# Design review: a nanobody against a Halobacillus NUDIX hydrolase

Target, the NUDIX hydrolase: MKKWQVHEKETYIDTPFVKVSRESCVLPNGATINDYIVNQYPDWVNAVVINKDYEMVLVHQYRHGAREFFSEIPAGKREQGETDIEGVIREVREETGYTSPYPPVLLGEYFVNPAVQTNRVKTYLMLEAEQTMQQKLDKTEDIHIEHVPFHEFFRKCQRGQLQTQLLSMNGYLLARSYLDDIGYFENGEIEI

Starting nanobody: QVQLVESGGGLVQAGGSLRLSCAASGSFRGVLFMGWYRQAPGKERELVAAIYLGIRSTYYADSVKGRFTISRDNAKNTVYLQMNSLKPEDTAVYYCAAINPRGGMDYWGQGTQVTVSS

The predicted pose of the binder on its target:
């Protein structure tokens, strides 16, 4: 199994948000693909934020690509000069006003959609979070904060009571696996 | 419960190195991370470096990034802090900690003095 050879590349869109290119490729078996679309995005960060009452802190907003409303974990990209941890702390603070007394836990780093996108996401966990500030939103953001008990998020999504997206579900499942592994809920109020 | 025993502190000249060790025993259920805090006279205790259990993710305070390295020997259940390029500002009592965010059930060592002379 070998990588493809790119013999032509043409950039169609180049904005601060995305760079879209069309590539002509020769596959290892000699087959050609003339119109492979590649989207370049910056790397992303997101965070599963859990408060002292064991609720997920979610952001509810309109997503124009789907033309629907979504309940998601806070997310963004780091700014120039920031580490990924600094970036995720800032994004959570700006979108929700929440801060944590503990450093974020890196749960994982994954390619977002490697068939068509170049970027990765680093997914963090922020525990014992409290709202210490007001939201600080950009002009184009309209974000409402939601709270859902951590143990109910998955079931509510399955039942259609919350509409979410792949990165948020991934974050939840990573957080649940990690927290179960370390016994986070075993030291406390496990309700029957 | 967790028991923590630190070693490796001392007096060192600026630019020098020290390695702190924290031997740990007991049950680590509910522990989010093990790490090193420091407290200089008249200052609040601050987290310097942490190693997360279960995932092996790490954290460093900005003041020590690139100079300090936290590591863990799984077989010995021991956490190390390698401190390089030490500065007088690093002078503090260093505490090993195992942090359980639920109910404030944190575990602390007795502390070891690190003194960096100019």
């Amino acid at each position: 199994m070998k990588k493809w050879q790119v013999h032509e590349k043409e950039t169609y869109i180049d904005t601060p948000f995305v760079k879209v290119s069309r590539e002509s490729c020769v596959l290892p078996n000699g087959a050609t693909i003339n119109d492979y679309i590649v989207n370049q995005y910056p790397d992303w960060v997101n965070a599963v934020v859990i408060n002292k009452d064991y609720e997920m802190v979610l952001v509810h907003q309109y997503r124009h690509g789907a033309r629907e409303f979504f309940s998601e974990i806070p997310a963004g990209k780091r700014e120039q000069g920031e580490t990924d941890i600094e970036g995720v702390i800032r994004e959570v603070r700006e979108e929700t006003g929440y801060t944590s007394p503990y450093p974020p836990v890196l749960l994982g780093e994954y390619f977002v959609n490697p068939a068509v996108q170049t970027n990765r996401v680093k997914t963090y966990l922020m525990l014992e979070a409290e709202q210490t500030m007001q939201q600080k939103l950009d002009k184009t953001e309209d974000i409402h904060i939601e709270h859902v008990p951590f143990h109910e998020f998955f079931r509510k999504c399955q039942r259609g009571q919350l509409q979410t997206q792949l990165l948020s579900m991934n974050g939840y499942l990573l957080a649940r696996s990690y927290l179960d592994d370390i016994g986070y809920f075993e030291n406390g109020e496990i309700e029957i | 419960q967790v028991q923590l025993v630190e070693s490796g502190g001392g007096l060192v000249q600026a630019g020098g190195s020290l390695r702190l060790s924290c031997a740990a025993s007991g049950s680590f259920r509910g522990v989010l991370f093990m790490g090193w805090y420091r407290q200089a006279p008249g200052k609040e205790r601050e987290l310097v470096a942490a190693i997360y259990l279960g995932i092996r993710s790490t954290y460093y305070a900005d003041s020590v990034k690139g100079r300090f390295t936290i590591s863990r020997d799984n077989a010995k259940n021991t956490v190390y802090l390698q401190m390089n390029s030490l500065k007088p500002e690093d002078t503090a009592v260093y505490y090993c900690a195992a942090i359980n965010p639920r109910g404030g059930m944190d575990y602390w060592g007795q502390g070891t003095q690190v003194t960096v002379s100019s």

The site joins the target's loop and strand at Tyr102 to Leu107 with a largely helical stretch from Tyr178 to Asn187, plus nearby Tyr54 and Leu127. The binder's CDR1 meets the helix, CDR2 lies against the strand, and CDR3 reaches from target Tyr102 to Tyr54 and Tyr184.

Numbering is sequential along each chain and follows no antibody scheme. Every structure and every gain, loss or tie is a computational estimate, not a measurement.

## 1. Arg102 to Val

Following the change of binder Arg102 to Val, predicted binding is reduced. Arginine hydrogen-bonds to target Tyr54 and lies against Tyr54, Tyr184 and Asn187. Valine keeps only Tyr184, probably because it is too short to span the patch. New packing between binder Ser57 and target Leu106 does not compensate, and the starting nanobody remains the current lead.

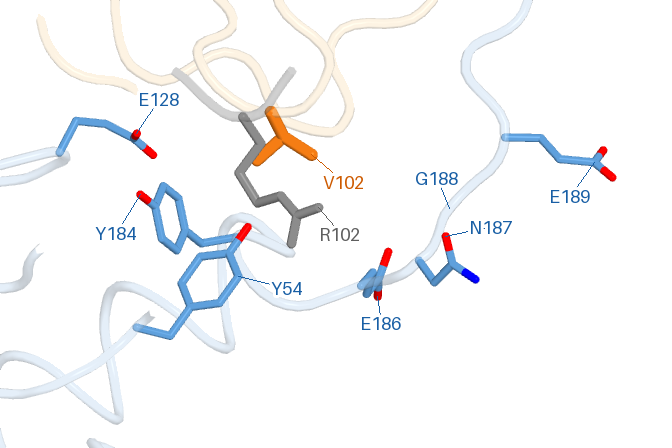
Arg102 to Val near target Tyr54, Tyr184 and Asn187, with the old side chain gray, the new one orange and target residues blue. Here and below, any dashes link polar atoms that lie close in one sampled model; the description keeps to bonds found in a majority of the models.

## 2. Tyr52 to Leu, Tyr59 to Met, Arg102 to Tyr

Against the target, this design is predicted to perform far worse than the current lead. It replaces two binder tyrosines that contact target Pro103, along with the arginine that reaches target Tyr54. No reliable bound arrangement emerges, and the changes cannot be judged separately.

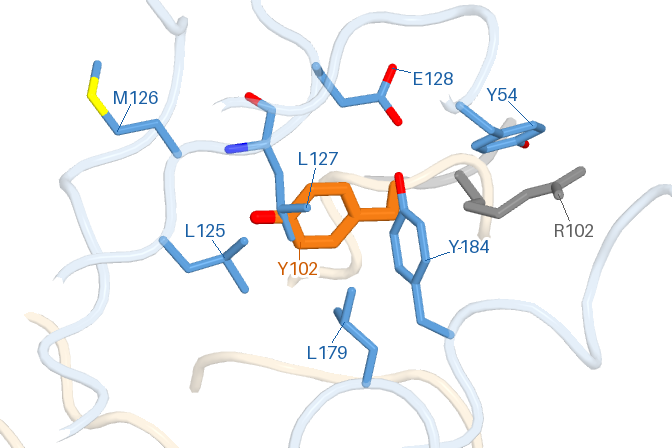
Arg102 to Tyr, overlaid on the earlier design's pose, near target Tyr54, Glu128 and Tyr184.

## 3. Ile99 to Trp

Taken alone, Ile99 to Trp is expected to bind less tightly than the current lead. Isoleucine rests against target Tyr102, whereas the tryptophan design cannot be placed with confidence. The large indole may not fit there.

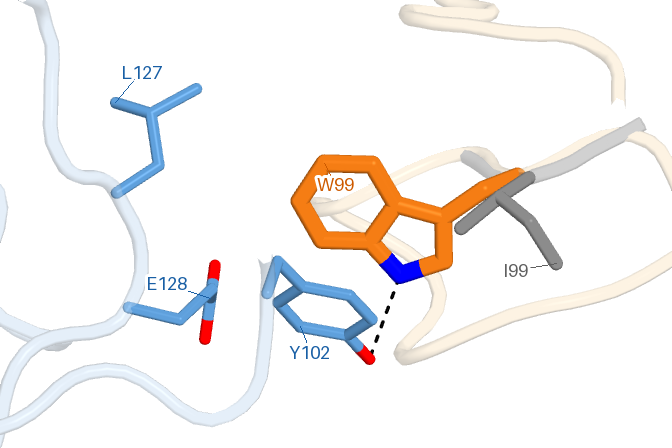
Ile99 to Trp beside target Tyr102, Leu127 and Glu128.

## 4. Gly30 to Lys, Ile55 to Tyr, Asn100 to Tyr

Together, these changes hurt predicted binding badly. In the current lead, Gly30 forms a backbone hydrogen bond with target Ile182, Ile55 sits on target Leu107 and Tyr178, and Asn100 grazes target Asn187. Each replacement adds bulk, so crowding is plausible, but the new pose is too uncertain to show it.

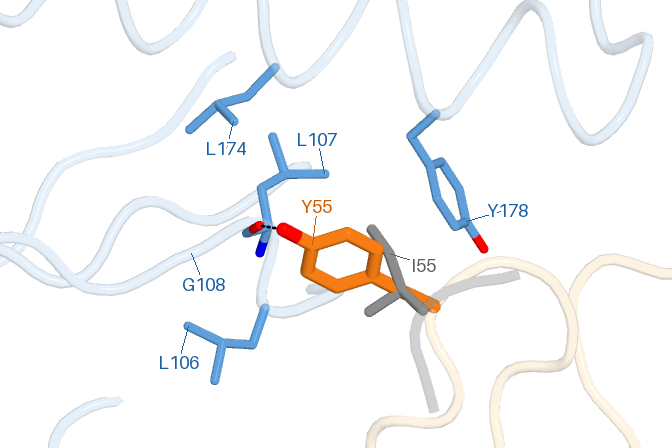
Ile55 to Tyr near target Leu107, Leu174 and Tyr178.

## 5. Ser57 to Asp

Computationally, the binder carrying Ser57 to Asp binds comparably to the current lead. Serine only brushes target Leu106, while aspartate hydrogen-bonds to its backbone. The cost of drawing a carboxylate out of water may cancel that gain. The change is not kept.

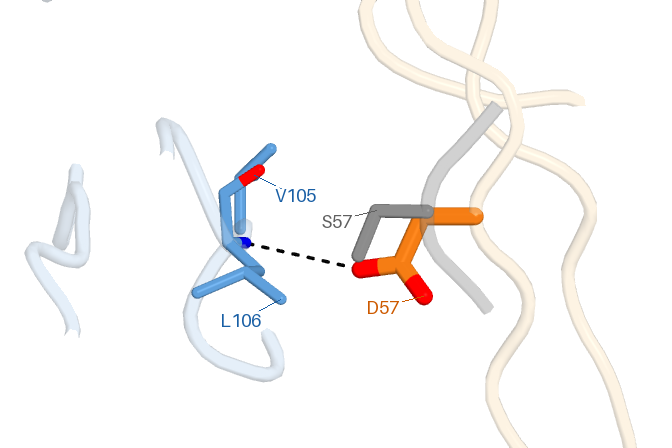
Ser57 to Asp beside target Val105 and Leu106.

## 6. Asn100 to Tyr, Pro101 to His, Arg102 to Phe

This design's predicted affinity decreases sharply. Aromatic side chains replace a run of CDR3, including the proline that contacts target Tyr102, Glu128 and Tyr184. Losing proline's rigidity could reshape the loop, but without a dependable pose the cause stays open.

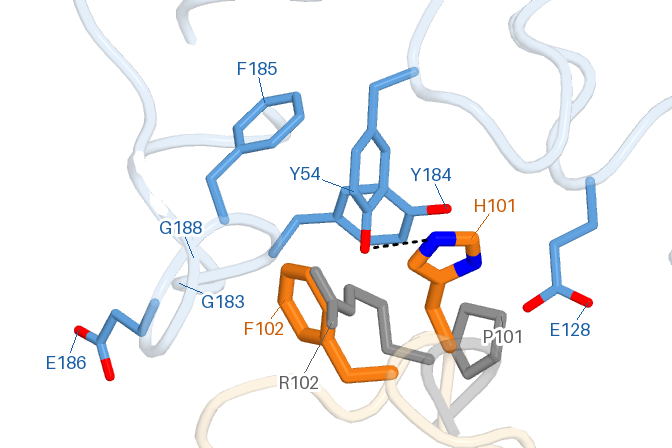
Arg102 to Phe and Pro101 to His near target Tyr54, Glu128 and Tyr184.

## 7. Gly30 to Ser, Phe33 to Leu

Following these CDR1 changes, modelled binding is reduced. Binder Gly30 bonds to the backbone of target Ile182, and binder Phe33 leans on target Tyr102. The new contacts are uncertain. Serine may resist a backbone shape that glycine allows, or leucine may substitute poorly for the ring.

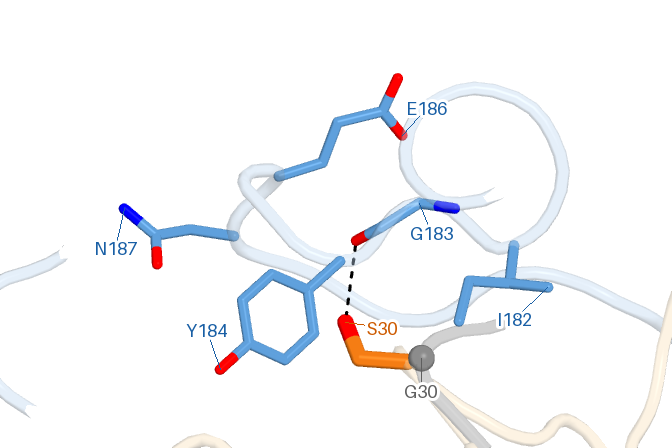
Gly30 to Ser near target Ile182, Gly183 and Glu186.

## 8. Phe33 to Tyr, Leu53 to Asn, Gly103 to Arg

Against the target, this design is predicted to perform better than the current lead. The ring at binder position 33 shifts from target Tyr102 to Pro103. In CDR2, Asn53 retains the backbone hydrogen bond to target Tyr178 and adds packing against Ile182. Binder Arg103 just reaches target Asn187, where glycine has no lasting contact, and binder Tyr52 gains a bond to the backbone of target Pro104.

The broader contact may explain the gain, though no single change can be credited. All three carry forward.

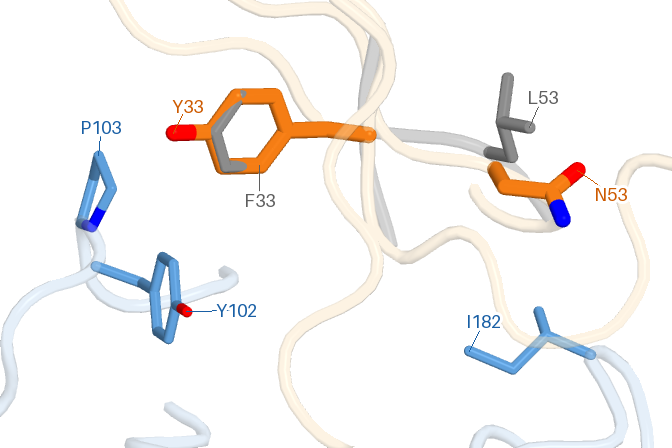
Leu53 to Asn and Phe33 to Tyr with target Tyr102, Pro103 and Ile182.

## 9. Val31 to Ile, Met34 to Ile

Taken as a pair, these CDR1 changes are expected to tighten binding, and both join the current lead. The contacts do not explain why: binder position 31 skims target Ile182 before and after, and position 34 never holds a contact. Better packing within the nanobody is one possibility.

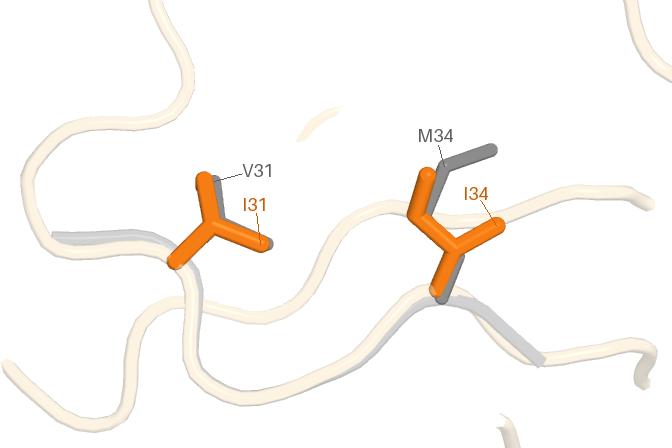
Val31 to Ile and Met34 to Ile, with no target residue near enough to draw.

## 10. Arg29 to Ala, Gly30 to Trp, Ile55 to Pro

This combination hurts computed binding severely. Alanine gives up arginine's salt bridge with target Glu186 and its hydrogen bond to the Asp181 backbone. Tryptophan makes new bonds to target Gly183 and Glu186, but glycine's backbone bond to Ile182 disappears. Proline keeps target Tyr178 and loses Leu107. The new contacts apparently cannot repay the combined losses.

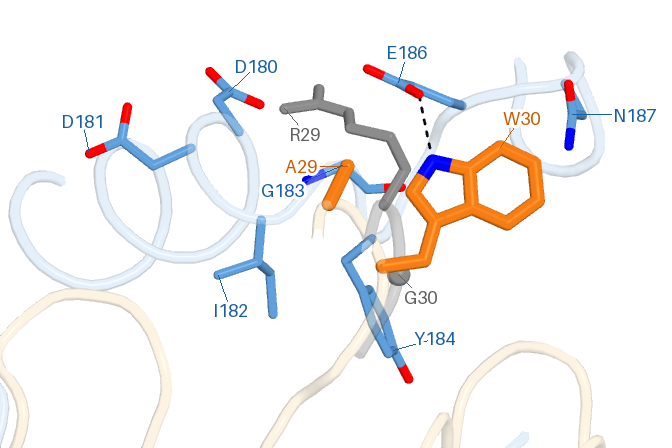
Gly30 to Trp and Arg29 to Ala near target Asp181, Ile182, Gly183 and Glu186.

## 11. Tyr52 to Phe

Computationally, the binder carrying Tyr52 to Phe binds more favorably than the current lead, and replaces it. Removing the hydroxyl from this CDR2 ring sacrifices hydrogen bonds to the backbone of target Pro103 and Pro104. The ring now lies against both prolines as well as Val105. This nonpolar patch seems to reward close packing more than polar bonds, which must compete with water.

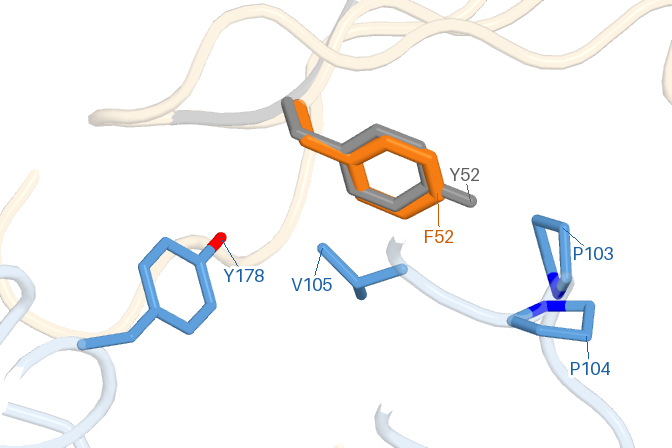
Tyr52 to Phe with target Pro103, Pro104, Val105 and Tyr178.

## 12. Ile99 to Val

With Ile99 to Val, predicted affinity is maintained. Both branched side chains contact target Tyr102, so the extra carbon appears dispensable. Slight trimming is tolerated where tryptophan's bulk is not. The current lead keeps isoleucine.

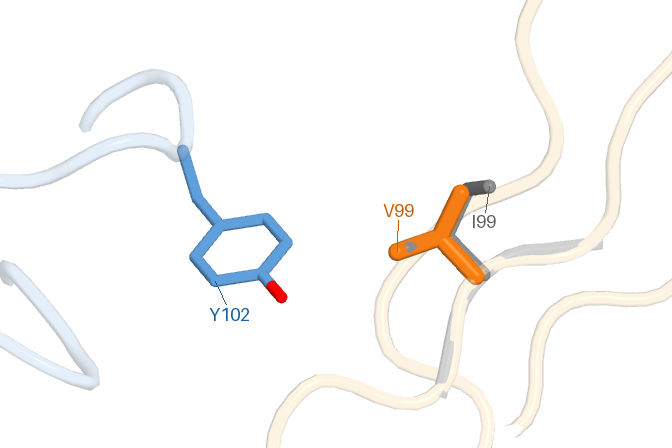
Ile99 to Val beside target Tyr102.

## 13. Arg29 to Lys, Pro101 to Gly, Arg103 to Leu

Following these changes, predicted binding is reduced. Lysine preserves the salt bridge with target Glu186 but not the bond to Asp181. Glycine only grazes target Tyr102, where proline packs, and leucine loses the contact with target Asn187. Elsewhere, binder Tyr33 gains target Tyr102, while binder Arg102 loses a bond to the backbone of target Phe185. A looser CDR3 may contribute, but the effects are not separable.

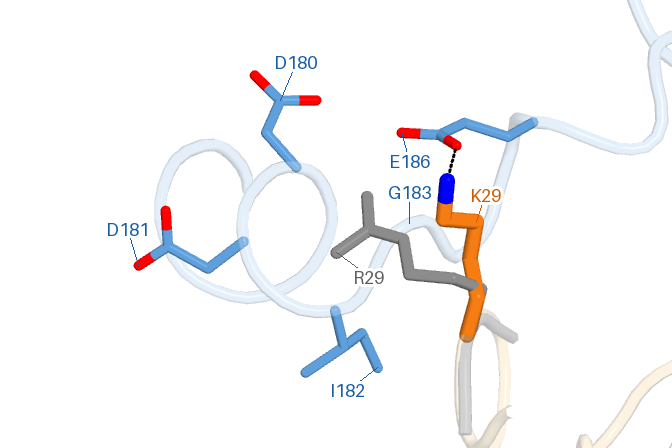
Arg29 to Lys near target Asp181 and Glu186.

## 14. Phe52 to Leu, Arg102 to Leu, Arg103 to Lys

These changes hurt modelled binding greatly. Binder Leu52 holds target Val105 but neither proline. Binder Leu102 still meets target Tyr54, Tyr184 and Phe185 and adds Ile190, yet loses the hydrogen bonds to Tyr54 and Phe185. Binder Lys103 makes only glancing contacts, and binder Ser57 loses its bond to target Leu106. Both designs with Leu52 fare badly, which suggests the ring matters, although neither isolates it.

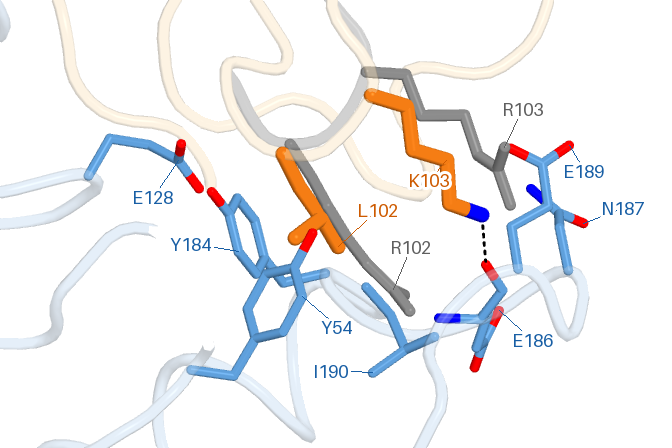
Arg102 to Leu and Arg103 to Lys near target Tyr54, Tyr184, Asn187 and Ile190.

## 15. Arg102 to Trp

Taken alone, Arg102 to Trp is expected to bind about as tightly as the current lead. Tryptophan drops the hydrogen bonds to target Tyr54 and Phe185 but still covers both residues and Tyr184, while binder Arg29 gains packing against target Ile182 and Gly183. Set beside valine's result, this suggests that reach matters more than charge here. Arginine stays.

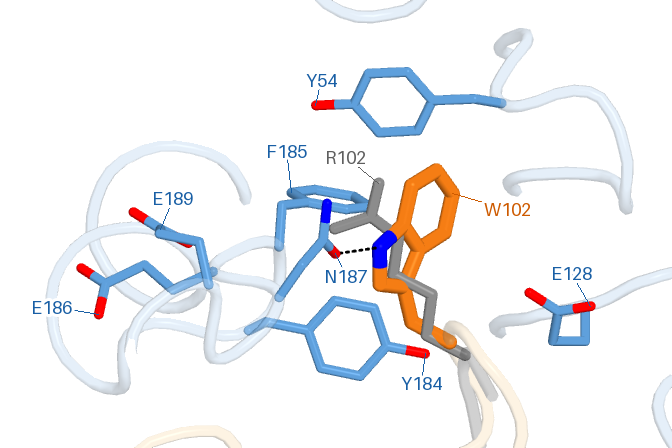
Arg102 to Trp with target Tyr54, Tyr184 and Phe185.

## 16. Phe28 to Ile

Phe28 to Ile looks neutral for predicted binding and is not adopted. This CDR1 ring only brushes target Ile182, and isoleucine makes no consistent contact, so there is probably little to lose.

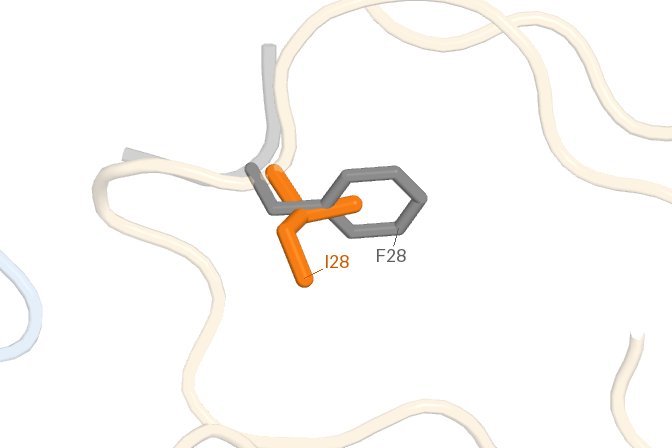
Phe28 to Ile, with no target residue near enough to draw.

## Final design and target preferences

The best design is design 11: QVQLVESGGGLVQAGGSLRLSCAASGSFRGILYIGWYRQAPGKERELVAAIFNGIRSTYYADSVKGRFTISRDNAKNTVYLQMNSLKPEDTAVYYCAAINPRRGMDYWGQGTQVTVSS

It carries Val31 to Ile, Phe33 to Tyr, Met34 to Ile, Tyr52 to Phe, Leu53 to Asn and Gly103 to Arg. Its interface is confidently modelled, and its predicted binding is far better than the starting nanobody's.

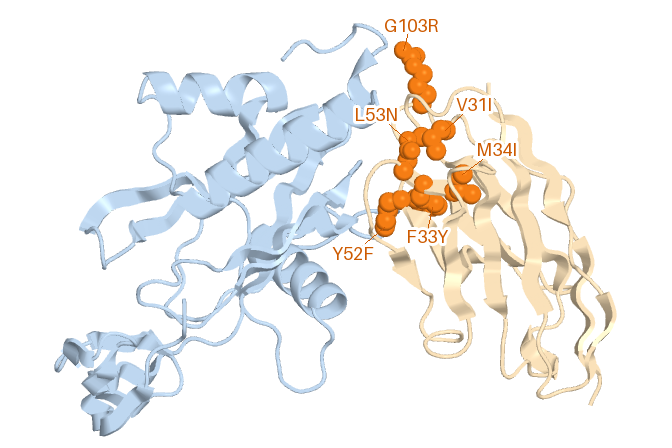
The final complex, with the target pale blue, the binder pale orange and side chains that differ from the start as orange spheres.

The predictions favor nonpolar cover over target Tyr102 to Leu107. The clearest preference is phenylalanine at binder position 52, against the two prolines, supported by binder Leu32, Ile55, Pro101 and a modest branched residue at 99. Along the target helix, the favored designs keep binder Arg29 paired with target Glu186, and backbone hydrogen bonds from binder Gly30 and Asn53. Binder position 102 suits a large side chain, arginine or tryptophan, spanning target Tyr54, Tyr184 and Phe185. Binder Tyr33, Asn53 and Arg103 are supported only as a group, as are Ile31 and Ile34.

The predictions disfavor tryptophan at binder position 99 and valine at 102. Leucine at 52 and replacements of Arg29, Gly30, Ile55 or Pro101 also look risky, though that evidence comes only from combined changes.